Engineer: The starting design is a 94-residue minibinder: SEIEKIIKNEREALEKAGIRGSIIEYLLKVMELRYKLYKIRKKPKKERTKKEKKEEKKLEKELKKVLKKLREESGIDEDDEEFQEFNEVIKKLQ
Its target is the ATP-cone domain of the transcriptional repressor NrdR from Burkholderia mallei: PAVVKKDGSRTEFDRRKIVASMQLALRKRPVAADAIDAAVARIEYQLLASGEREVRSEKLGELVMNELRQLDTIAYVRFASVYRRFEDVSE

Structure prediction before any mutation:
């Protein structure tokens, strides 16, 4: 699916960007590479199951954070501390 | 308010994940500071008042301090360069 960025631009879904972000969040953490690959596969499956042709980058970040929370709580904290979640807060 | 509900939900999720209370409080403080900055940064820099620009600088300084304490409290083994690398990668996701 296409990824709709915060500025409205569109880019092709690139699993390598997801892998890179998770690898950095999990740097120096006791999590095997195959666990990261499995997490990315689950994210891809969730996107396909939604049936939507587009996904907002905010939703993709939420999926990544859900996987990180299950893999390593410190990596989750690290990711959450830099990932902004307020563009959807209205009024 | 909407932000109070989001913070409450995040606190509950962090507690369910078994994260220590001191780490939770720092992370929620980061969220609060980012929200305050977002409210100022919604408009272009040239349209911000002198008071808003002063508050923006104060919030940026506090956010940097809280993020450093969060890394220390969490045991996150990274320096400022590693943090900036991570920031850039996350920016590409957004």
């Amino acid at each position: 699916p296409a990824v709709v960025k915060k500025d409205g631009s569109r880019t092709e879904f690139d699993r390598r960007k997801i892998v890179a972000s998770m690898q950095l969040a999990l740097r120096k953490r006791p999590v095997a590479a195959d666990a990261i690959d499995a997490a990315v596969a689950r994210i891809e499956y969730q996107l396909l199951a939604s049936g939507e042709r587009e996904v907002r980058s905010e939703k993709l970040g939420e999926l990544v954070m859900n996987e990180l929370r299950q893999l390593d709580t410190i990596a989750y904290v690290r990711f959450a501390s830099v990932y902004r979640r307020f563009e959807d807060v209205s009024e | 308010s909407e932000i109070e509900k989001i913070i409450k939900n995040e606190r509950e999720a962090l507690e369910k994940a078994g994260i220590r209370g001191s780490i939770i409080e720092y992370l929620l403080k980061v969220m609060e500071l980012r929200y305050k900055l977002y409210k100022i940064r919604k408009k272009p820099k040239k349209e911000r008042t002198k008071k808003e620009k002063k508050e923006e600088k104060k919030l940026e300084k506090e956010l940097k301090k809280v993020l450093k304490k969060l890394r220390e409290e969490s045991g996150i083994d990274e320096d400022d360069e590693e943090f900036q690398e991570f920031n850039e990668v996350i920016k590409k996701l957004q």
How does it sit?

Analyst: Binder helix 4 lays Phe86, Val89, Ile90 and Leu93 against a largely hydrophobic surface including target Leu24, Phe79, Val82 and Tyr83. The other three helices cover target residues around Tyr76, Val77 and Ser81. All structures and binding changes here are computed predictions, not laboratory measurements.

Engineer: What does Ile76→Gly + Glu78→Gln + Glu85→Tyr + Asn87→Trp do to the binder?

Analyst: Ile76 rests on target Ile74 and Arg78, the glutamates pair with target Arg78 and Arg27, and Asn87 grazes target Val82. Predicted binding is far weaker. No reliable pose emerges, though losing two salt bridges probably contributes.

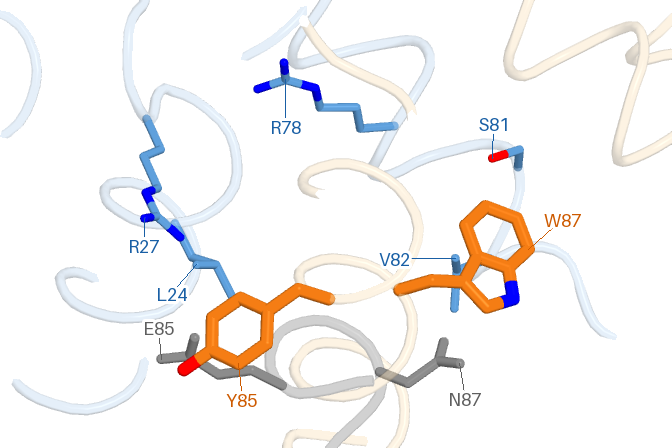
Asn87→Trp and Glu85→Tyr near target Arg27 and Val82, with old side chains gray, new ones orange and target residues blue. Only one of the repeated predictions is pictured each time, with dashes for its possible hydrogen bonds; the text counts only contacts that most of the models share.

Engineer: And Ser74→Phe + Lys92→Gln?

Analyst: Ser74 brushes target Ile74 and Val77, while Lys92's backbone hydrogen-bonds to target Lys5. This variant ranks far lower, with a placement too uncertain to explain why.

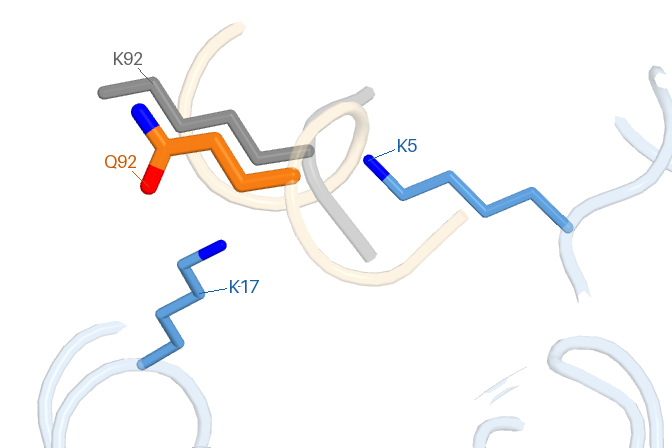
Lys92→Gln beside target Lys5 and Lys17.

Engineer: What about Ser74→Leu + Lys92→Asp?

Analyst: From those same starting contacts, predicted binding is improved, making this the baseline. Leu74 packs against target Val77 and Arg78; Asp92 keeps the backbone bond and adds a salt bridge to target Lys17. Better packing, complementary charge or both could be responsible.

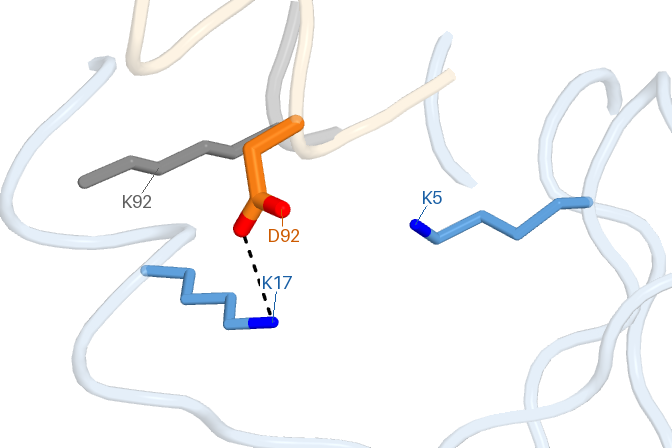
Lys92→Asp beside target Lys5 and Lys17.

Engineer: How does the substitution Ile76→Leu fare?

Analyst: This loop residue leans on target Arg78. Predicted binding is essentially unchanged, so isoleucine stays. Leucine keeps that contact and adds a backbone hydrogen bond to target Lys28, apparently without net benefit.

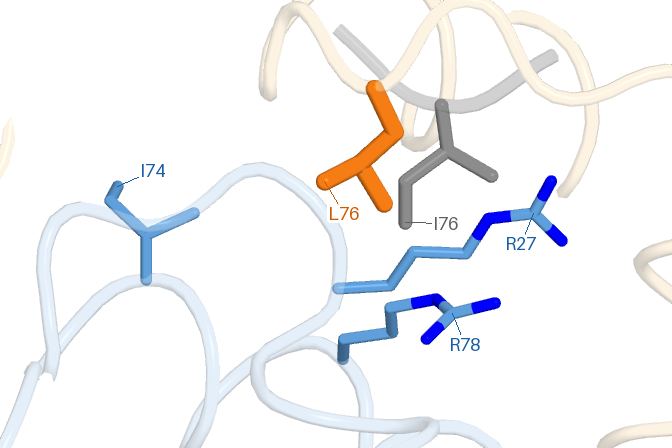
Ile76→Leu near target Ile74 and Arg78, with the old binder laid onto the new pose.

Engineer: And Ile19→Val + Leu27→Phe + Glu81→Pro + Ile90→Leu?

Analyst: Ile19 touches target Thr73 and Ile74; Leu27, target Val77 and Ala80; and Ile90, target Phe79, Val82 and Tyr83. Glu81 has no steady partner. Predicted affinity increases, and all four join the baseline. Phe27 additionally reaches target Tyr76, and Leu90 target Ser21. Broader packing may help, but no substitution can be credited alone.

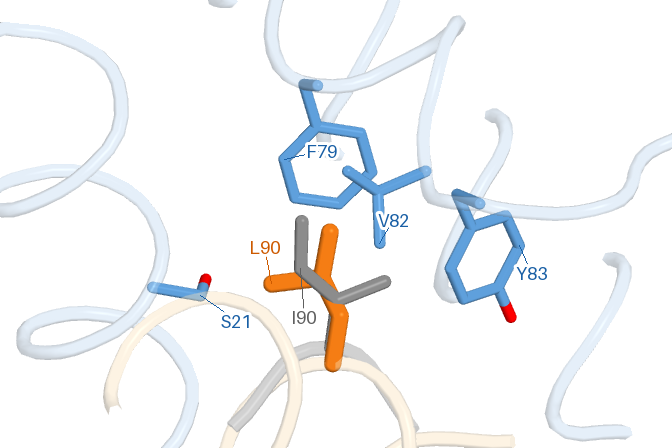
Ile90→Leu among target Ser21, Phe79, Val82 and Tyr83.

Engineer: What follows from Arg34→Tyr + Glu82→Asp?

Analyst: Arg34 hydrogen-bonds to the target backbone at Ala80 and Ser81, near the like-charged target Arg84. Glu82 pairs with target Arg27. The variant ranks about level and is set aside. Tyr34 bonds to target Arg84's backbone and Asp82 keeps the salt bridge, suggesting an even trade.

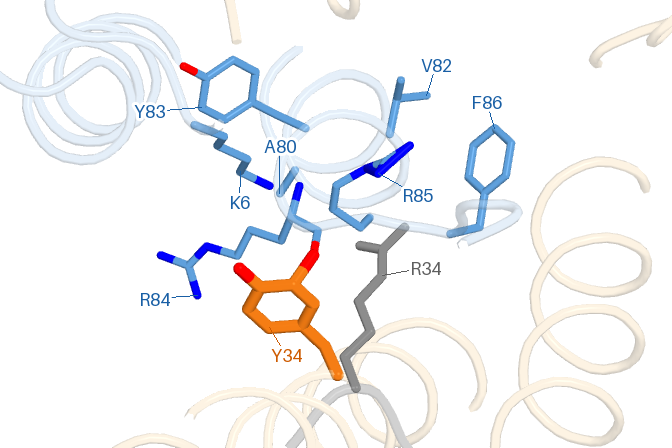
Arg34→Tyr near target Ala80, Arg84 and Arg85.

Engineer: And Arg34→Val + Ile76→Gln?

Analyst: Arg34 makes those backbone bonds, while Ile76 now only skims target Arg78. Predicted binding is reduced, so the baseline holds. Val34 meets target Phe86 and Val89, and Gln76 lies against target Arg78. Valine's side chain cannot hydrogen-bond, which may matter.

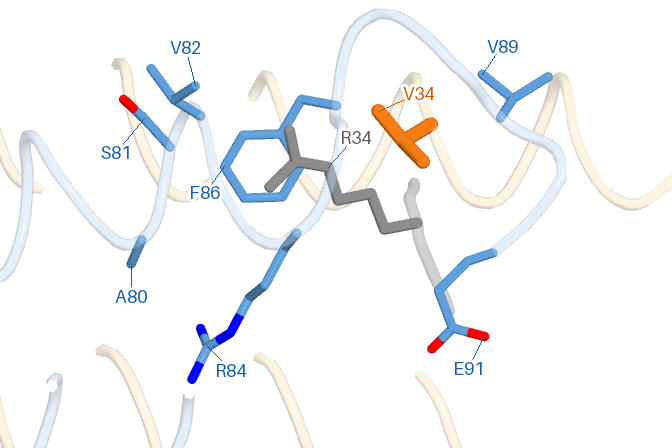
Arg34→Val near target Ser81, Phe86 and Val89.

Engineer: What about Glu2→Phe + Glu10→Phe + Tyr35→Ile + Asn87→Val?

Analyst: Glu2 lacks a steady contact, Glu10 bonds to target Arg69 and Tyr76, Tyr35 touches target Phe86, and Asn87 grazes target Val82. Predicted affinity hardly moves, and none is kept. Phe10 packs against target Arg84 and Phe86, perhaps offsetting its lost polar bonds.

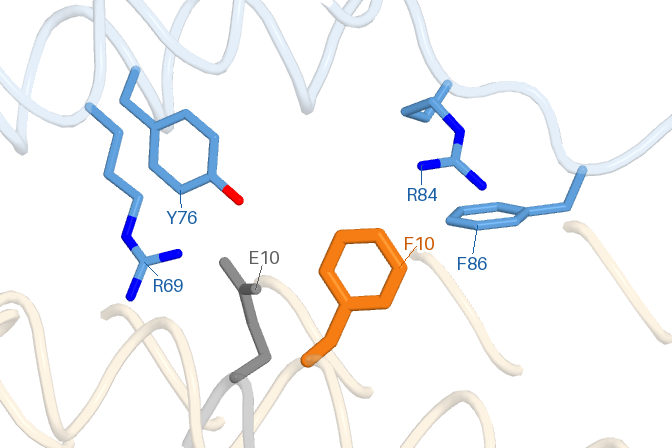
Glu10→Phe with target Arg69, Tyr76, Arg84 and Phe86.

Engineer: And Met31→Phe + Arg34→Tyr + Phe86→Leu + Asn87→Met?

Analyst: Binder Phe86 nestles among target Leu24, Ala25, Arg78, Phe79 and Val82. Arg34 holds the target backbone, while Met31 and Asn87 make glancing contacts. The combination is expected to reduce affinity sharply. Leu86 retains only target Leu24, a plausible cause, although three other substitutions accompany it.

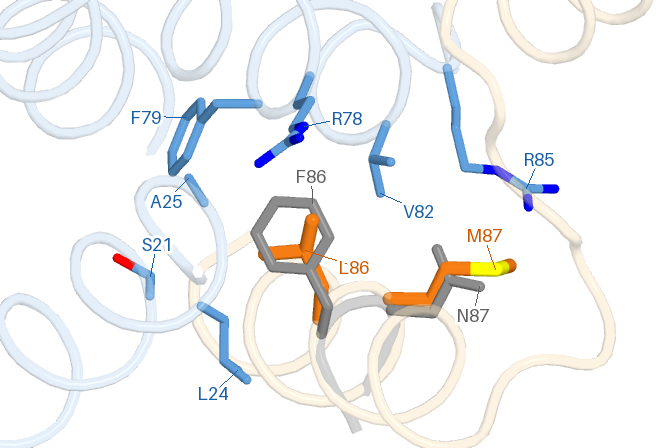
Phe86→Leu and Asn87→Met near target Leu24, Phe79 and Val82.

Engineer: What does Phe86→Leu do alone?

Analyst: It replaces the ring in that same pocket, and predicted binding is far weaker. Leucine reaches only target Ser21 and Leu24, so the smaller side chain probably leaves the pocket underfilled.

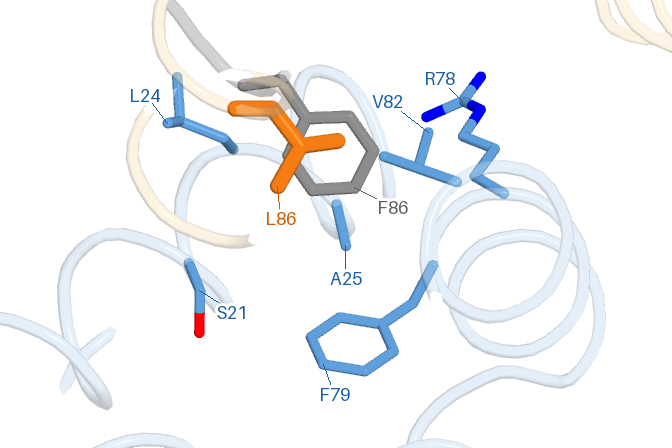
Phe86→Leu among target Ser21, Leu24, Phe79 and Val82.

Engineer: How about Phe27→Leu + Met31→Trp + Arg34→Tyr + Asn87→Met?

Analyst: Phe27 covers target Tyr76, Val77 and Ala80, and the others sit as before. Predicted binding is about unchanged, leaving the baseline in place. Leu27 loses target Tyr76, while Trp31 and Tyr34 pack around target Arg85, possibly compensating.

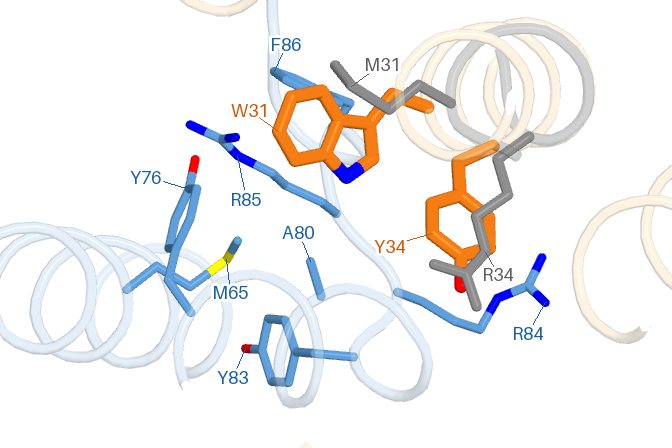
Arg34→Tyr and Met31→Trp near target Ala80, Arg84, Arg85 and Phe86.

Engineer: And Leu14→Ser + Arg34→Leu?

Analyst: Leu14 lightly touches target Thr73 and Val77, and Arg34 supplies its backbone bonds. This ranks far lower, without a trustworthy pose. Leucine cannot replace arginine's hydrogen bonds, and serine might loosen the binder's own packing, but both explanations are tentative.

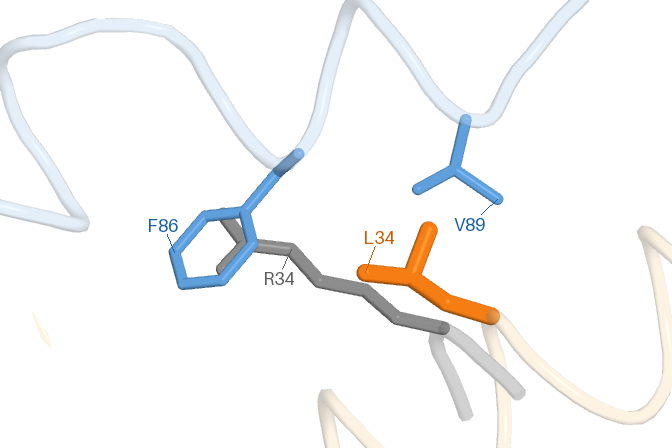
Arg34→Leu near target Phe86 and Val89, with the old binder laid onto the new pose.

Engineer: What about Glu4→Lys + Glu10→Tyr + Glu82→Asp + Leu90→Pro?

Analyst: Glu4 has no steady partner, Glu10 and Glu82 pair with target Arg69 and Arg27, and Leu90 contacts target Ser21, Phe79, Val82 and Tyr83. Predicted affinity decreases greatly. The pose shifts, and Pro90 loses target Val82 and Tyr83. Proline, lacking a backbone NH, may distort helix 4.

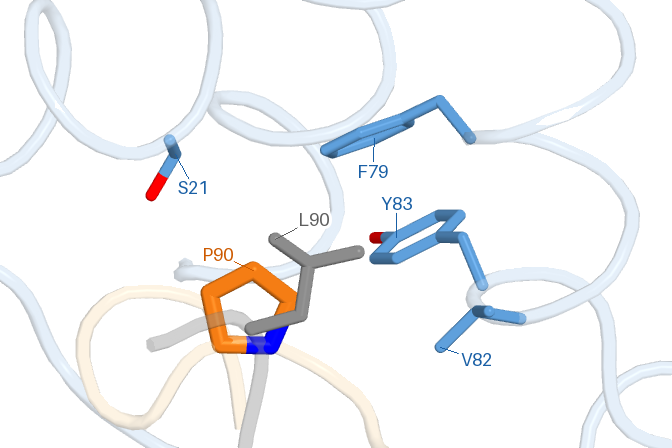
Leu90→Pro among target Ser21, Phe79, Val82 and Tyr83.

Engineer: And Arg71→Ile + Phe86→Met?

Analyst: Arg71 hydrogen-bonds to target Ser81's backbone, and binder Phe86 occupies its pocket. Predicted binding is weaker. Ile71 meets target Ser81, Val82 and Arg85. Met86 keeps most pocket contacts but misses target Phe79, so it may be an imperfect stand-in for the ring.

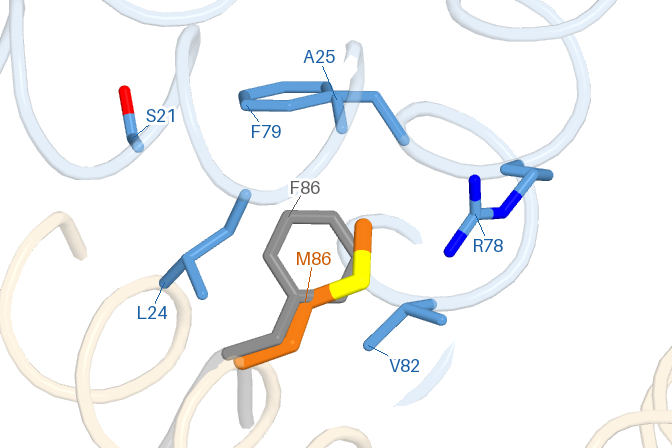
Phe86→Met among target Leu24, Arg78, Phe79 and Val82.

Engineer: What does Arg71→Leu do?

Analyst: It removes that same bond to target Ser81. The variant ranks slightly higher and becomes the baseline. Leu71 only brushes target Val82, which explains little. The gain may be indirect, since binder Leu74 now touches target Arg78 and binder Asn87 hydrogen-bonds to target Arg85.

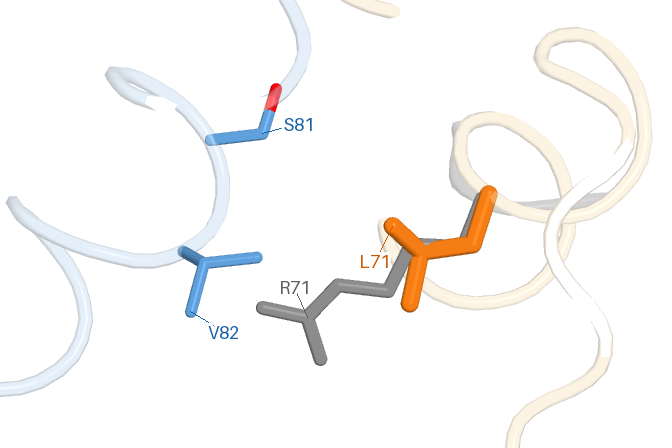
Arg71→Leu beside target Ser81 and Val82.

Engineer: Which design ranks highest overall?

Analyst: This one: SEIEKIIKNEREALEKAGVRGSIIEYFLKVMELRYKLYKIRKKPKKERTKKEKKEEKKLEKELKKVLKKLLEELGIDEDDPEFQEFNEVLKDLQ
It carries Ile19→Val + Leu27→Phe + Arg71→Leu + Ser74→Leu + Glu81→Pro + Ile90→Leu + Lys92→Asp. Its predicted binding is far stronger than the starting design's, with a confidently modelled interface.

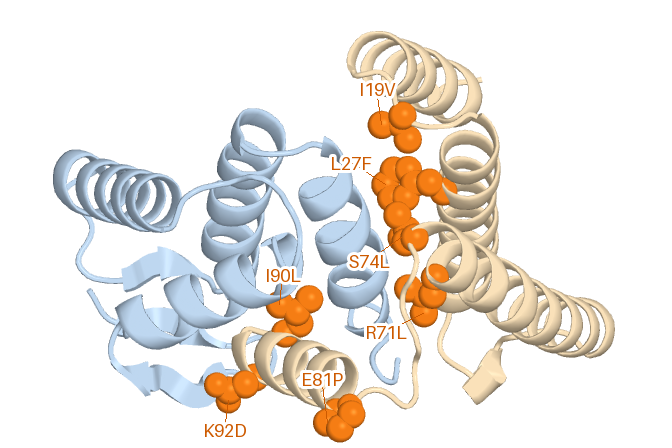
The final complex, with the target pale blue, the binder pale orange and side chains that differ from the start as orange spheres.

Engineer: So what does this target want from a binder?

Analyst: The predictions most clearly favor phenylalanine at binder position 86, filling the pocket between target Leu24 and Phe79. They also favor leucine at binder 74 and 90, phenylalanine at 27, and aspartate at 92 facing target Lys5 and Lys17, although those gains come in combinations. Leucine at binder 71 helps slightly. Binder position 34 seems to suit a hydrogen-bonding side chain, arginine or tyrosine.

On the binder, the predictions argue against leucine at 86 and, less certainly because other substitutions accompany them, methionine there, proline at 90, phenylalanine at 74, valine or leucine at 34, and removing the acids that face target Arg27 and Arg78.